Interviewer: What is the target, and where does the antibody meet it?

Designer: It is a YlxR domain-containing protein from Bacillota. The modelled site spans helices, strands and loops, and is rich in lysine and arginine. All the structures and binding outcomes here are computed, not measured.

Interviewer: The target sequence is: MMQNKRVPKRTCVACRESGDKRELLRIVRTPEGEVKIDPTGKLNGRGAYVCKNKECFEKLQKTHALDKAFKMSVGSEFFEEAFKELFGEQ

The starting antibody Fv is: VH: QVQLVQSGAEVKKPGASVKVSCKAFGYDFEDSDMHWVRQAPGQGLEWVGWIDSEDGETRYAQKFQGRVTMTRDTSISTAYMELSRLRSDDTAVYYCAREDPMLIDAFSSWGQGTMVTVSS VL: DIQMTQSPSSVSASVGDRVTIACQASQYISNYLNWYQQRPGKAPQLLIYAASSLQSGVPSRFSGSGSGTDFTLTINSLQPEDFATYYCQQNLITPFTFGGGTKLEIK

Co-folded model of the target and the binder:
């Protein structure tokens, strides 16, 4: 039983490392088109996963990896709020 | 070996609808999204829309919004594009194309194309 | 929408020549740029993805370069089978727009 259960595998869209899902933060594009941080993983929509660290979030913004994952522009407003909420930046 | 097989050519009158099918072989259908691209005679490639093969989410180019519907049936690995209220400038070859996640979502495989002719 | 401007629209060249095709995006697209080859009467085929990565089976005489907004496809030592139409495409955000195409003809 144990060996046949699939452990969810997630890859950070910024650094492309796969790892324990519990150490990745889900970002969701809701059906309404809003891009939000989803700490519980319960919001409906298309998900992308990123390491919970500043380096990977900066990489998301610089490389447009989140835009690519959602096939849409992700504006600076999302990143400004995310940095403030997750890393205490103004 | 990946292969996309499309339904046959269609001749339609203005105002009618057409539904083109694209059956996928050689990969897990839900793992790769599908795109539709058209090409009018002697013209370039024009992106029509996209469907997420797993959950059925769609996006369409603005000029087709309200006239195109993309669907899929995962049980038979088939994507569909329906275009309504046809006009003569919809005459084109319509291609399905597989988005390949291993190639940064480039279109690695294309159907053979379906000629849709709209004439009065 | 991101506009893709491709130049030239056509070029005449001889076997053995070097040909360069340019593609410009109306906004920054990083390296999310693909190149396709279309022979007459056939579906397009992927040549290059991610601006510079060759698809499997594509001869090494094809190369892609560029990032941001300006991209180039280069064919070194042109062969008879290379006479086709070439399209660039951005695939960062939908609609995944194509360039207008470059028809490469034998001189």
């Amino acid at each position: 039983m144990m060996q046949n259960k699939r452990v969810p595998k997630r890859t950070c869209v910024a650094c492309r490392e796969s790892g324990d899902k519990r150490e990745l933060l889900r970002i969701v594009r809701t059906p309404e088109g809003e891009v939000k941080i989803d700490p519980t993983g319960k919001l409906n929509g298309r998900g992308a996963y990123v390491c919970k660290n500043k380096e990977c979030f900066e990489k998301l913004q610089k490389t447009h990896a989140l835009d690519k994952a959602f096939k849409m522009s992700v504006g600076s407003e999302f990143f400004e709020e995310a940095f403030k909420e997750l890393f205490g930046e103004q | 070996q990946v292969q996309l097989v499309q339904s046959g050519a269609e001749v339609k009158k203005p105002g009618a609808s057409v539904k083109v099918s694209c059956k996928a072989f050689g990969y897990d259908f839900e793992d790769s999204d599908m795109h539709w691209v058209r090409q009018a005679p002697g013209q370039g490639l024009e992106w029509v829309g996209w469907i997420d093969s797993e959950d059925g989410e769609t996006r369409y180019a603005q000029k087709f919004q309200g006239r195109v519907t993309m669907t899929r049936d995962t049980s038979i690995s088939t994507a569909y594009m329906e275009l309504s209220r046809l006009r003569s400038d919809d005459t084109a070859v319509y291609y399905c194309a597989r988005e390949d996640p291993m190639l940064i979502d480039a279109f690695s495989s294309w159907g053979q194309g379906t000629m849709v002719t709209v004439s009065s | 929408d991101i506009q893709m401007t491709q130049s030239p629209s056509s070029v005449s060249a001889s076997v053995g020549d070097r040909v360069t095709i340019a593609c410009q995006a109306s906004q920054y697209i990083s390296n999310y740029l693909n190149w396709y080859q279309q022979r007459p009467g056939k579906a397009p085929q992927l040549l290059i993805y991610a601006a510079s990565s060759l698809q499997s089976g594509v001869p090494s005489r094809f190369s892609g370069s560029g990032s941001g907004t300006d991209f180039t496809l280069t064919i070194n030592s042109l062969q008879p089978e290379d006479f086709a139409t070439y399209y660039c495409q951005q695939n960062l955000i939908t609609p995944f727009t194509f360039g207008g195409g470059t028809k490469l003809e034998i001189k």

Numbering runs sequentially along each chain, and each candidate is compared with its parent, the best design so far.

Take heavy-chain glutamate 57 to aspartate with light-chain leucine 92 to glutamine. The glutamate forms a salt bridge with target Arg29, and the leucine rests against target Asp67 and Lys68. Is this candidate worse at binding than the parent?

Designer: Yes, it is predicted to be far worse. No reliable pose emerges, but a shorter acid may struggle to reach the arginine, and glutamine may pack less well.

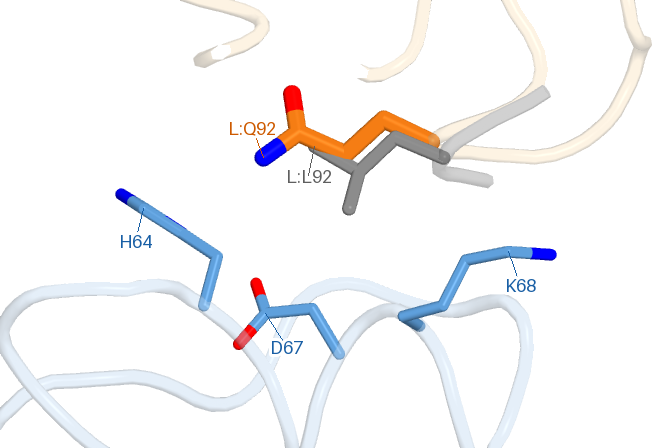
Light-chain leucine 92 to glutamine is overlaid on the parent's pose, with the old side chain gray, the new one orange, and target His64, Asp67 and Lys68 blue. Throughout, dashed lines are the polar contacts of just the one model drawn; a bond that most other predictions lack is treated as absent in the text.

Interviewer: Consider heavy-chain aspartate 33 to tyrosine with light-chain phenylalanine 96 to asparagine. The aspartate pairs with target Arg46 and Lys71, and the ring lies against that lysine. I'm curious whether the target is held more firmly.

Designer: No, less firmly, by prediction. The pose is uncertain, though losing either the charge or the ring could be responsible.

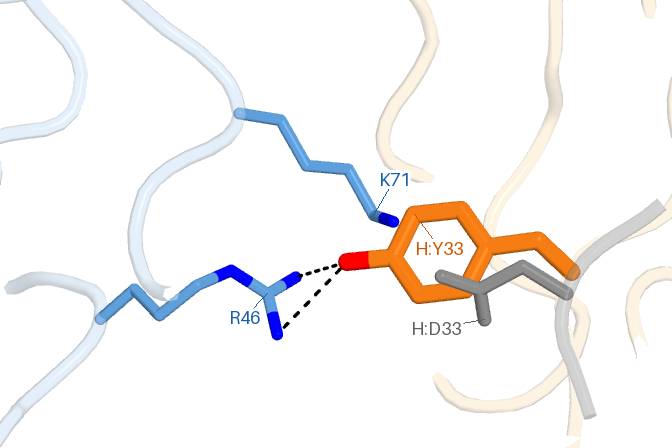
Heavy-chain aspartate 33 to tyrosine is shown with target Arg46 and Lys71.

Interviewer: What happens with heavy-chain tryptophan 50 to glutamate and light-chain phenylalanine 96 to glutamine? Both rings press against target Lys71.

Designer: Predicted binding deteriorates sharply, with no dependable pose. Lysine has a long hydrocarbon stem, and polar groups may cover it less well than rings do.

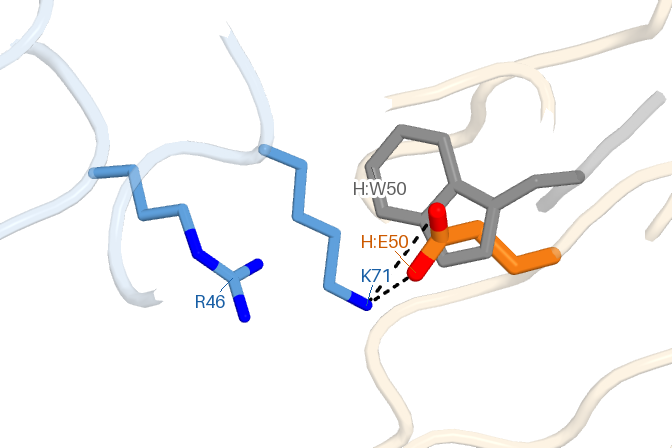
Heavy-chain tryptophan 50 to glutamate is shown with target Arg46 and Lys71.

Interviewer: Is light-chain phenylalanine 96 to tyrosine, again at target Lys71, expected to increase affinity?

Designer: Yes, an increase is expected, and this becomes the parent. Tyrosine keeps the packing and hydrogen-bonds to target Lys68 and Lys71, so its hydroxyl probably explains the gain. Target Lys71 also trades a salt bridge with heavy-chain Asp33 for one with heavy-chain Asp105.

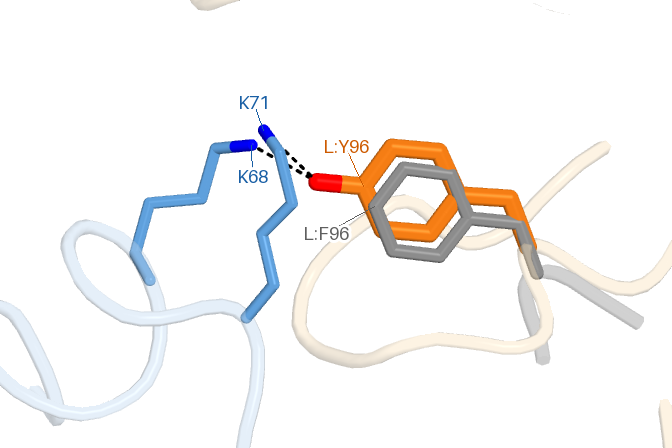
Light-chain phenylalanine 96 to tyrosine is shown with target Lys68 and Lys71.

Interviewer: Take heavy-chain glutamate 57 to tyrosine and arginine 59 to tryptophan. The glutamate pairs with target Arg29. The binder's arginine sits near that like charge and, in the starting model, bonds to the backbone of target Phe70 and Lys71. Would these changes compromise the hold?

Designer: Yes, severely, the prediction says. Without a trustworthy pose, I can only suspect the lost salt bridge or the added bulk.

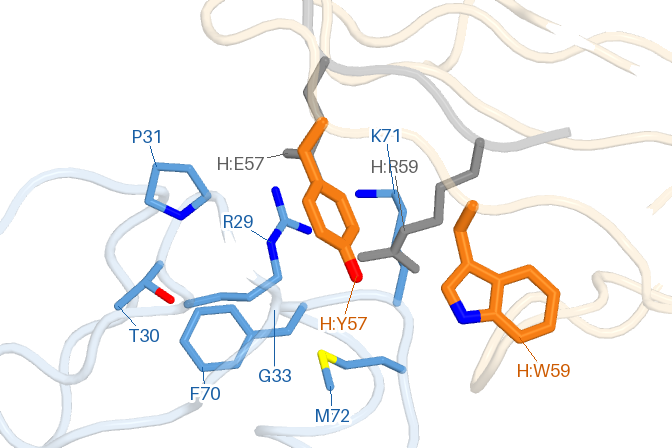
Heavy-chain glutamate 57 to tyrosine and arginine 59 to tryptophan are shown with target Arg29, Phe70 and Lys71.

Interviewer: Heavy-chain aspartate 33 to lysine replaces a partner of target Arg46, while light-chain leucine 92 to tyrosine alters the packing against target Asp67 and Lys68. Does the pair bind worse?

Designer: Yes, far worse in the prediction, and the pose is unresolved. Lysine may repel this basic site, or tyrosine may crowd it.

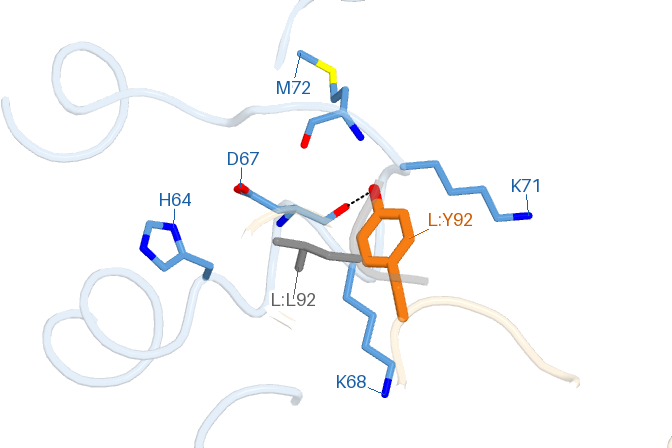
Light-chain leucine 92 to tyrosine is shown with target Asp67 and Lys68.

Interviewer: Consider light-chain tyrosine 32 to glutamate and threonine 94 to glutamine. The tyrosine lies against target Lys68, while the threonine touches target Lys71 and bonds to its backbone. Is the target bound more firmly?

Designer: No, the computed hold is much weaker, with no clear pose. Perhaps an acid cannot replace the ring's packing, but the glutamine could equally be at fault.

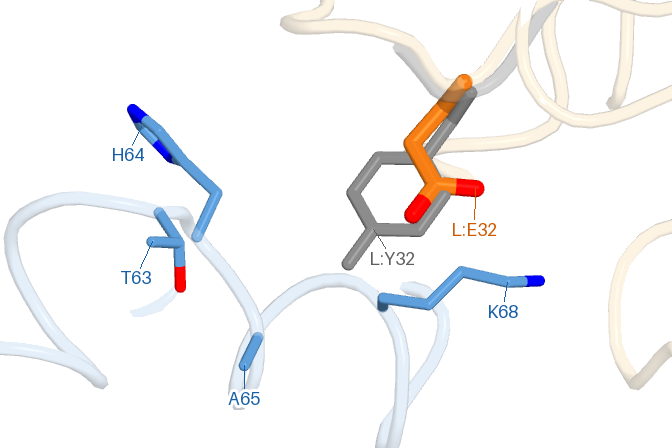
Light-chain tyrosine 32 to glutamate is overlaid on the parent's pose, with target His64 and Lys68.

Interviewer: What happens with light-chain serine 30 to asparagine and threonine 94 to leucine? The serine only grazes target Thr63, and the threonine holds target Lys71 as before.

Designer: Predicted binding improves, and both changes carry forward. Asparagine hydrogen-bonds to the backbone of target Thr63, while leucine keeps the packing and backbone-to-backbone bond with target Lys71. Either could supply the gain, despite some lost packing at light-chain Leu92 and Tyr96.

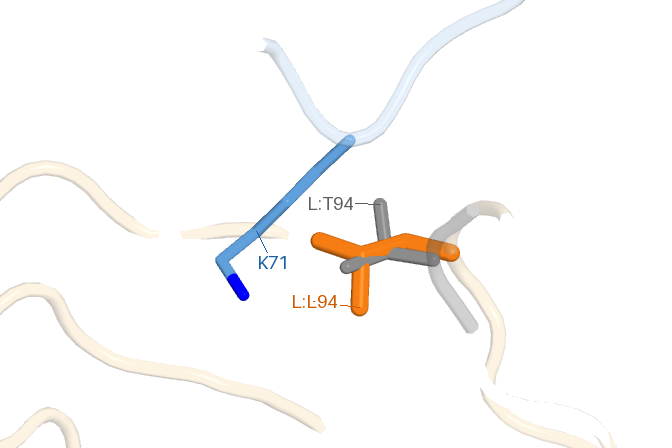
Light-chain threonine 94 to leucine is shown with target Lys71.

Interviewer: Light-chain tyrosine 32 to aspartate and leucine 94 to glutamine replace residues lying against target Lys68 and Lys71, respectively. Is affinity expected to rise?

Designer: No, a large decrease is expected, and the pose is unreliable. Polar replacements may again leave the lysine stems poorly covered, though I cannot separate their effects.

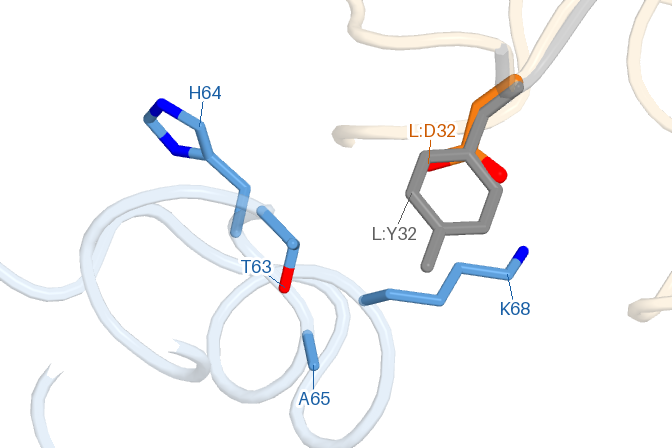
Light-chain tyrosine 32 to aspartate is overlaid on the parent's pose, with target His64 and Lys68.

Interviewer: Would heavy-chain glutamate 57 to tyrosine alone, at the salt bridge with target Arg29, compromise the hold?

Designer: Yes, the predicted loss is large. Tyrosine only brushes target Arg29 and Pro31, although light-chain Tyr96 regains its packing. This isolated change suggests the salt bridge matters greatly.

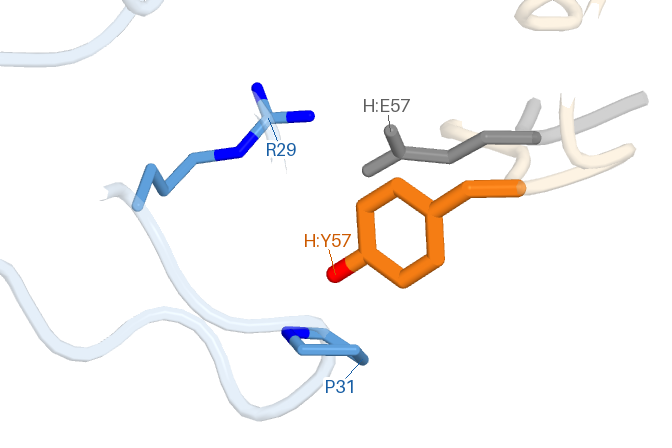
Heavy-chain glutamate 57 to tyrosine is shown with target Arg29 and Pro31.

Interviewer: Take heavy-chain aspartate 33 to tyrosine and arginine 59 to tryptophan. The aspartate now only skims target Arg46 and Lys71, and the arginine remains near target Arg29. Is this candidate worse?

Designer: Yes, it is computed to be far worse, with no settled pose. Those modest contacts don't explain the drop; the rings may simply not fit.

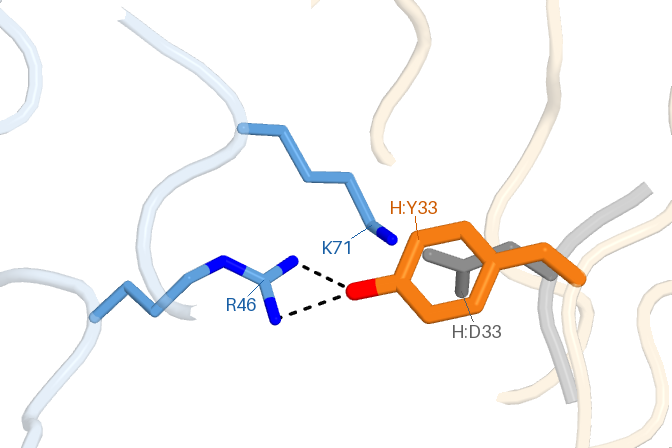
Heavy-chain aspartate 33 to tyrosine is shown with target Arg46 and Lys71.

Interviewer: I wonder about light-chain tyrosine 28 to asparagine, where the ring rests on target His64. Is the target held more firmly?

Designer: No, less firmly in the model. Asparagine hardly reaches the histidine, which suggests the ring provides useful packing.

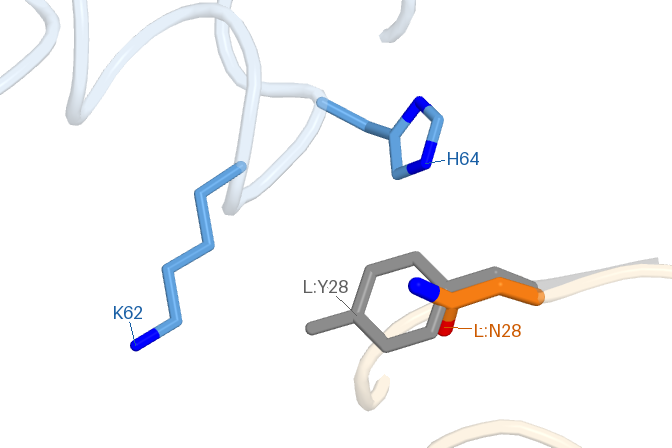
Light-chain tyrosine 28 to asparagine is shown with target Lys62 and His64, the parent overlaid on the new pose.

Interviewer: What happens with light-chain tyrosine 32 to tryptophan, at the ring covering target Lys68?

Designer: Predicted binding stays about level, so the parent stands. Tryptophan covers the same lysine, apparently doing the same job. That lysine gains a hydrogen bond to the backbone of heavy-chain Ile104 but loses one to light-chain Tyr96.

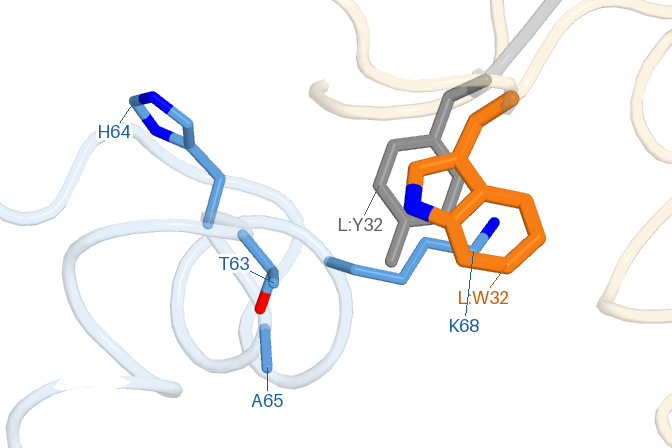
Light-chain tyrosine 32 to tryptophan is shown with target His64 and Lys68.

Interviewer: Consider light-chain asparagine 30 to serine and asparagine 91 to aspartate. The former bonds to the backbone of target Thr63, the latter through its own backbone to target Lys68. Is affinity expected to increase?

Designer: No, a decrease is expected. Serine scarcely touches target Thr63, though light-chain Tyr32 picks up a bond there. Aspartate keeps the backbone bond and adds a salt bridge to target Lys68, which loses its bridge to heavy-chain Asp105 and its bond to light-chain Tyr96. The new acid may merely displace existing partners.

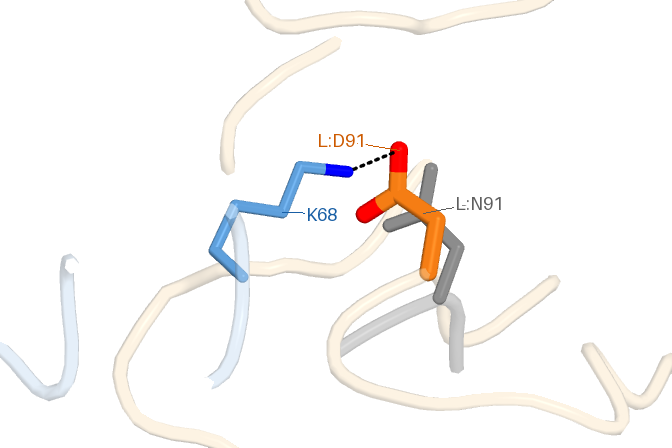
Light-chain asparagine 91 to aspartate is shown with target Lys68.

Interviewer: Would heavy-chain isoleucine 104 to aspartate with light-chain tyrosine 32 to phenylalanine compromise the hold? The isoleucine grazes target Lys68, and the tyrosine lies against it.

Designer: Unlikely; the hold is predicted to tighten, and this becomes the parent. Phenylalanine keeps the packing, and the aspartate's backbone bonds to target Lys68, while light-chain Tyr96 loses its bond there. Light-chain Leu92 regains target Asp67. Extra negative charge may suit this basic site, but neither change can be credited alone.

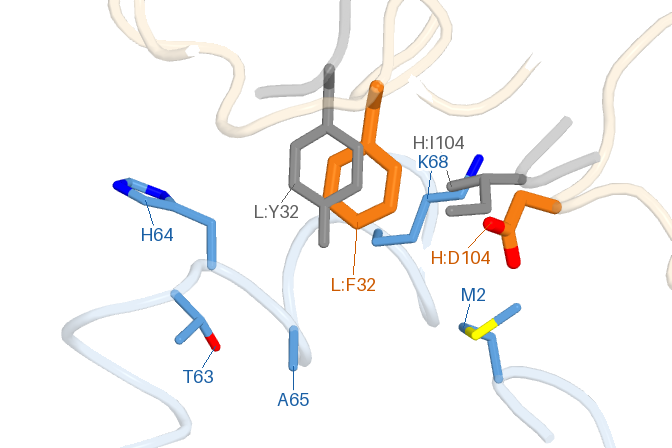
Heavy-chain isoleucine 104 to aspartate and light-chain tyrosine 32 to phenylalanine are shown with target Met2, His64 and Lys68.

Interviewer: Take heavy-chain aspartate 100 to tyrosine and aspartate 105 to glycine. The former has no steady target contact, while the latter forms salt bridges with target Lys68 and Lys71. Is binding worse?

Designer: Yes, far worse by prediction. Tyrosine finds no lasting partner, and glycine hardly meets target Lys68. The lost bridges are the likeliest cause, though either change could reshape the loop.

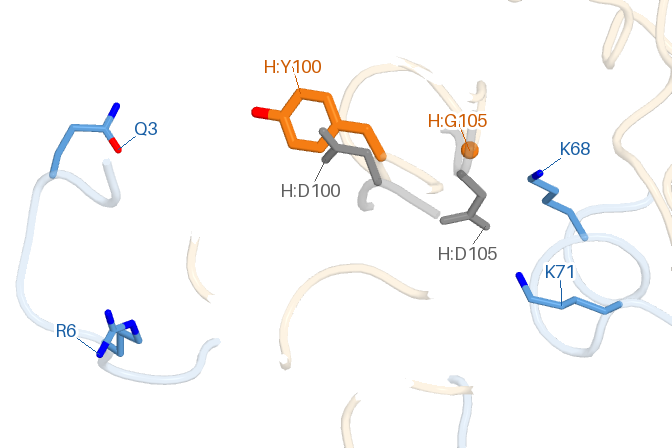
Heavy-chain aspartate 100 to tyrosine and aspartate 105 to glycine are shown with target Arg6, Lys68 and Lys71.

Interviewer: Does heavy-chain aspartate 28 to asparagine, at a position without consistent target contact, leave the target bound more firmly?

Designer: No, about as firmly in the model, so the parent stays. Asparagine makes no steady contact either, suggesting this charge contributes little.

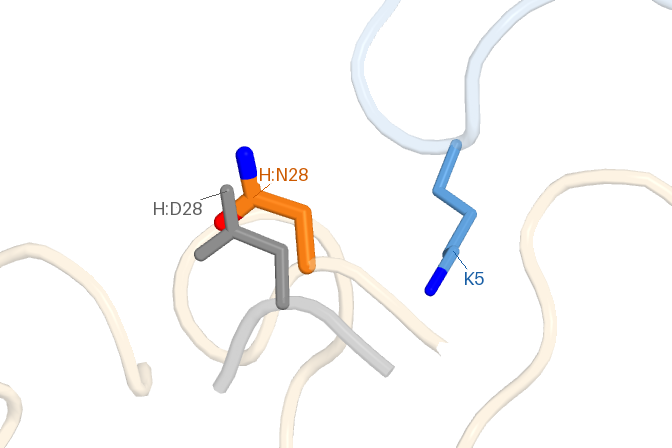
Heavy-chain aspartate 28 to asparagine is shown with target Lys5.

Interviewer: Which design comes out best overall?

Designer: The one combining heavy-chain isoleucine 104 to aspartate with light-chain serine 30 to asparagine, tyrosine 32 to phenylalanine, threonine 94 to leucine and phenylalanine 96 to tyrosine. It is predicted to bind far better than the start, with moderate confidence in the modelled interface.

Its sequence is: VH: QVQLVQSGAEVKKPGASVKVSCKAFGYDFEDSDMHWVRQAPGQGLEWVGWIDSEDGETRYAQKFQGRVTMTRDTSISTAYMELSRLRSDDTAVYYCAREDPMLDDAFSSWGQGTMVTVSS VL: DIQMTQSPSSVSASVGDRVTIACQASQYINNFLNWYQQRPGKAPQLLIYAASSLQSGVPSRFSGSGSGTDFTLTINSLQPEDFATYYCQQNLILPYTFGGGTKLEIK

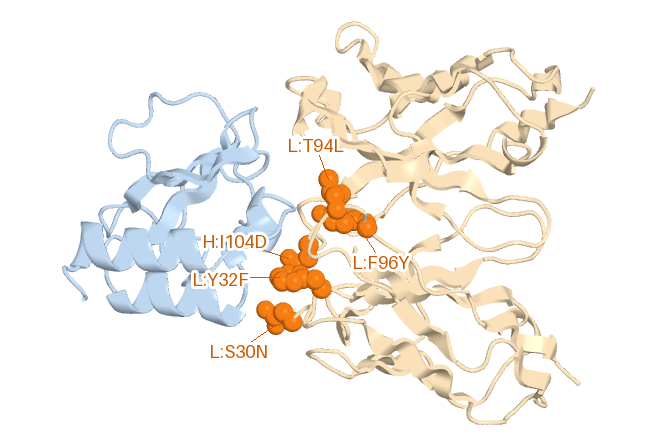
The final complex shows the target in pale blue and the binder in pale orange, with changed side chains as orange spheres.

Interviewer: So what does this target want from a binder?

Designer: The predictions favor well-placed heavy-chain acids: Glu57 for target Arg29, Asp105 for target Lys68 and Lys71, and Asp33, which finally pairs with target Lys5. Heavy-chain Asp52 and Glu99 also form salt bridges, though no candidate tests them.

They also favor packing around the lysines, with an aromatic at light-chain position 32 against target Lys68, and heavy-chain Trp50 and light-chain Leu92 and Leu94 nearby. Light-chain Tyr28 covers target His64, while light-chain Tyr96 and Asn30 add hydrogen bonds.

They disfavor trading those packing residues for polar, nonaromatic ones, removing or shortening the bridging acids, and putting bulky rings at heavy-chain positions 33, 57 and 59, though much of that evidence comes from paired changes. Even on this basic surface, an added acid seems most promising when it preserves existing packing and salt bridges.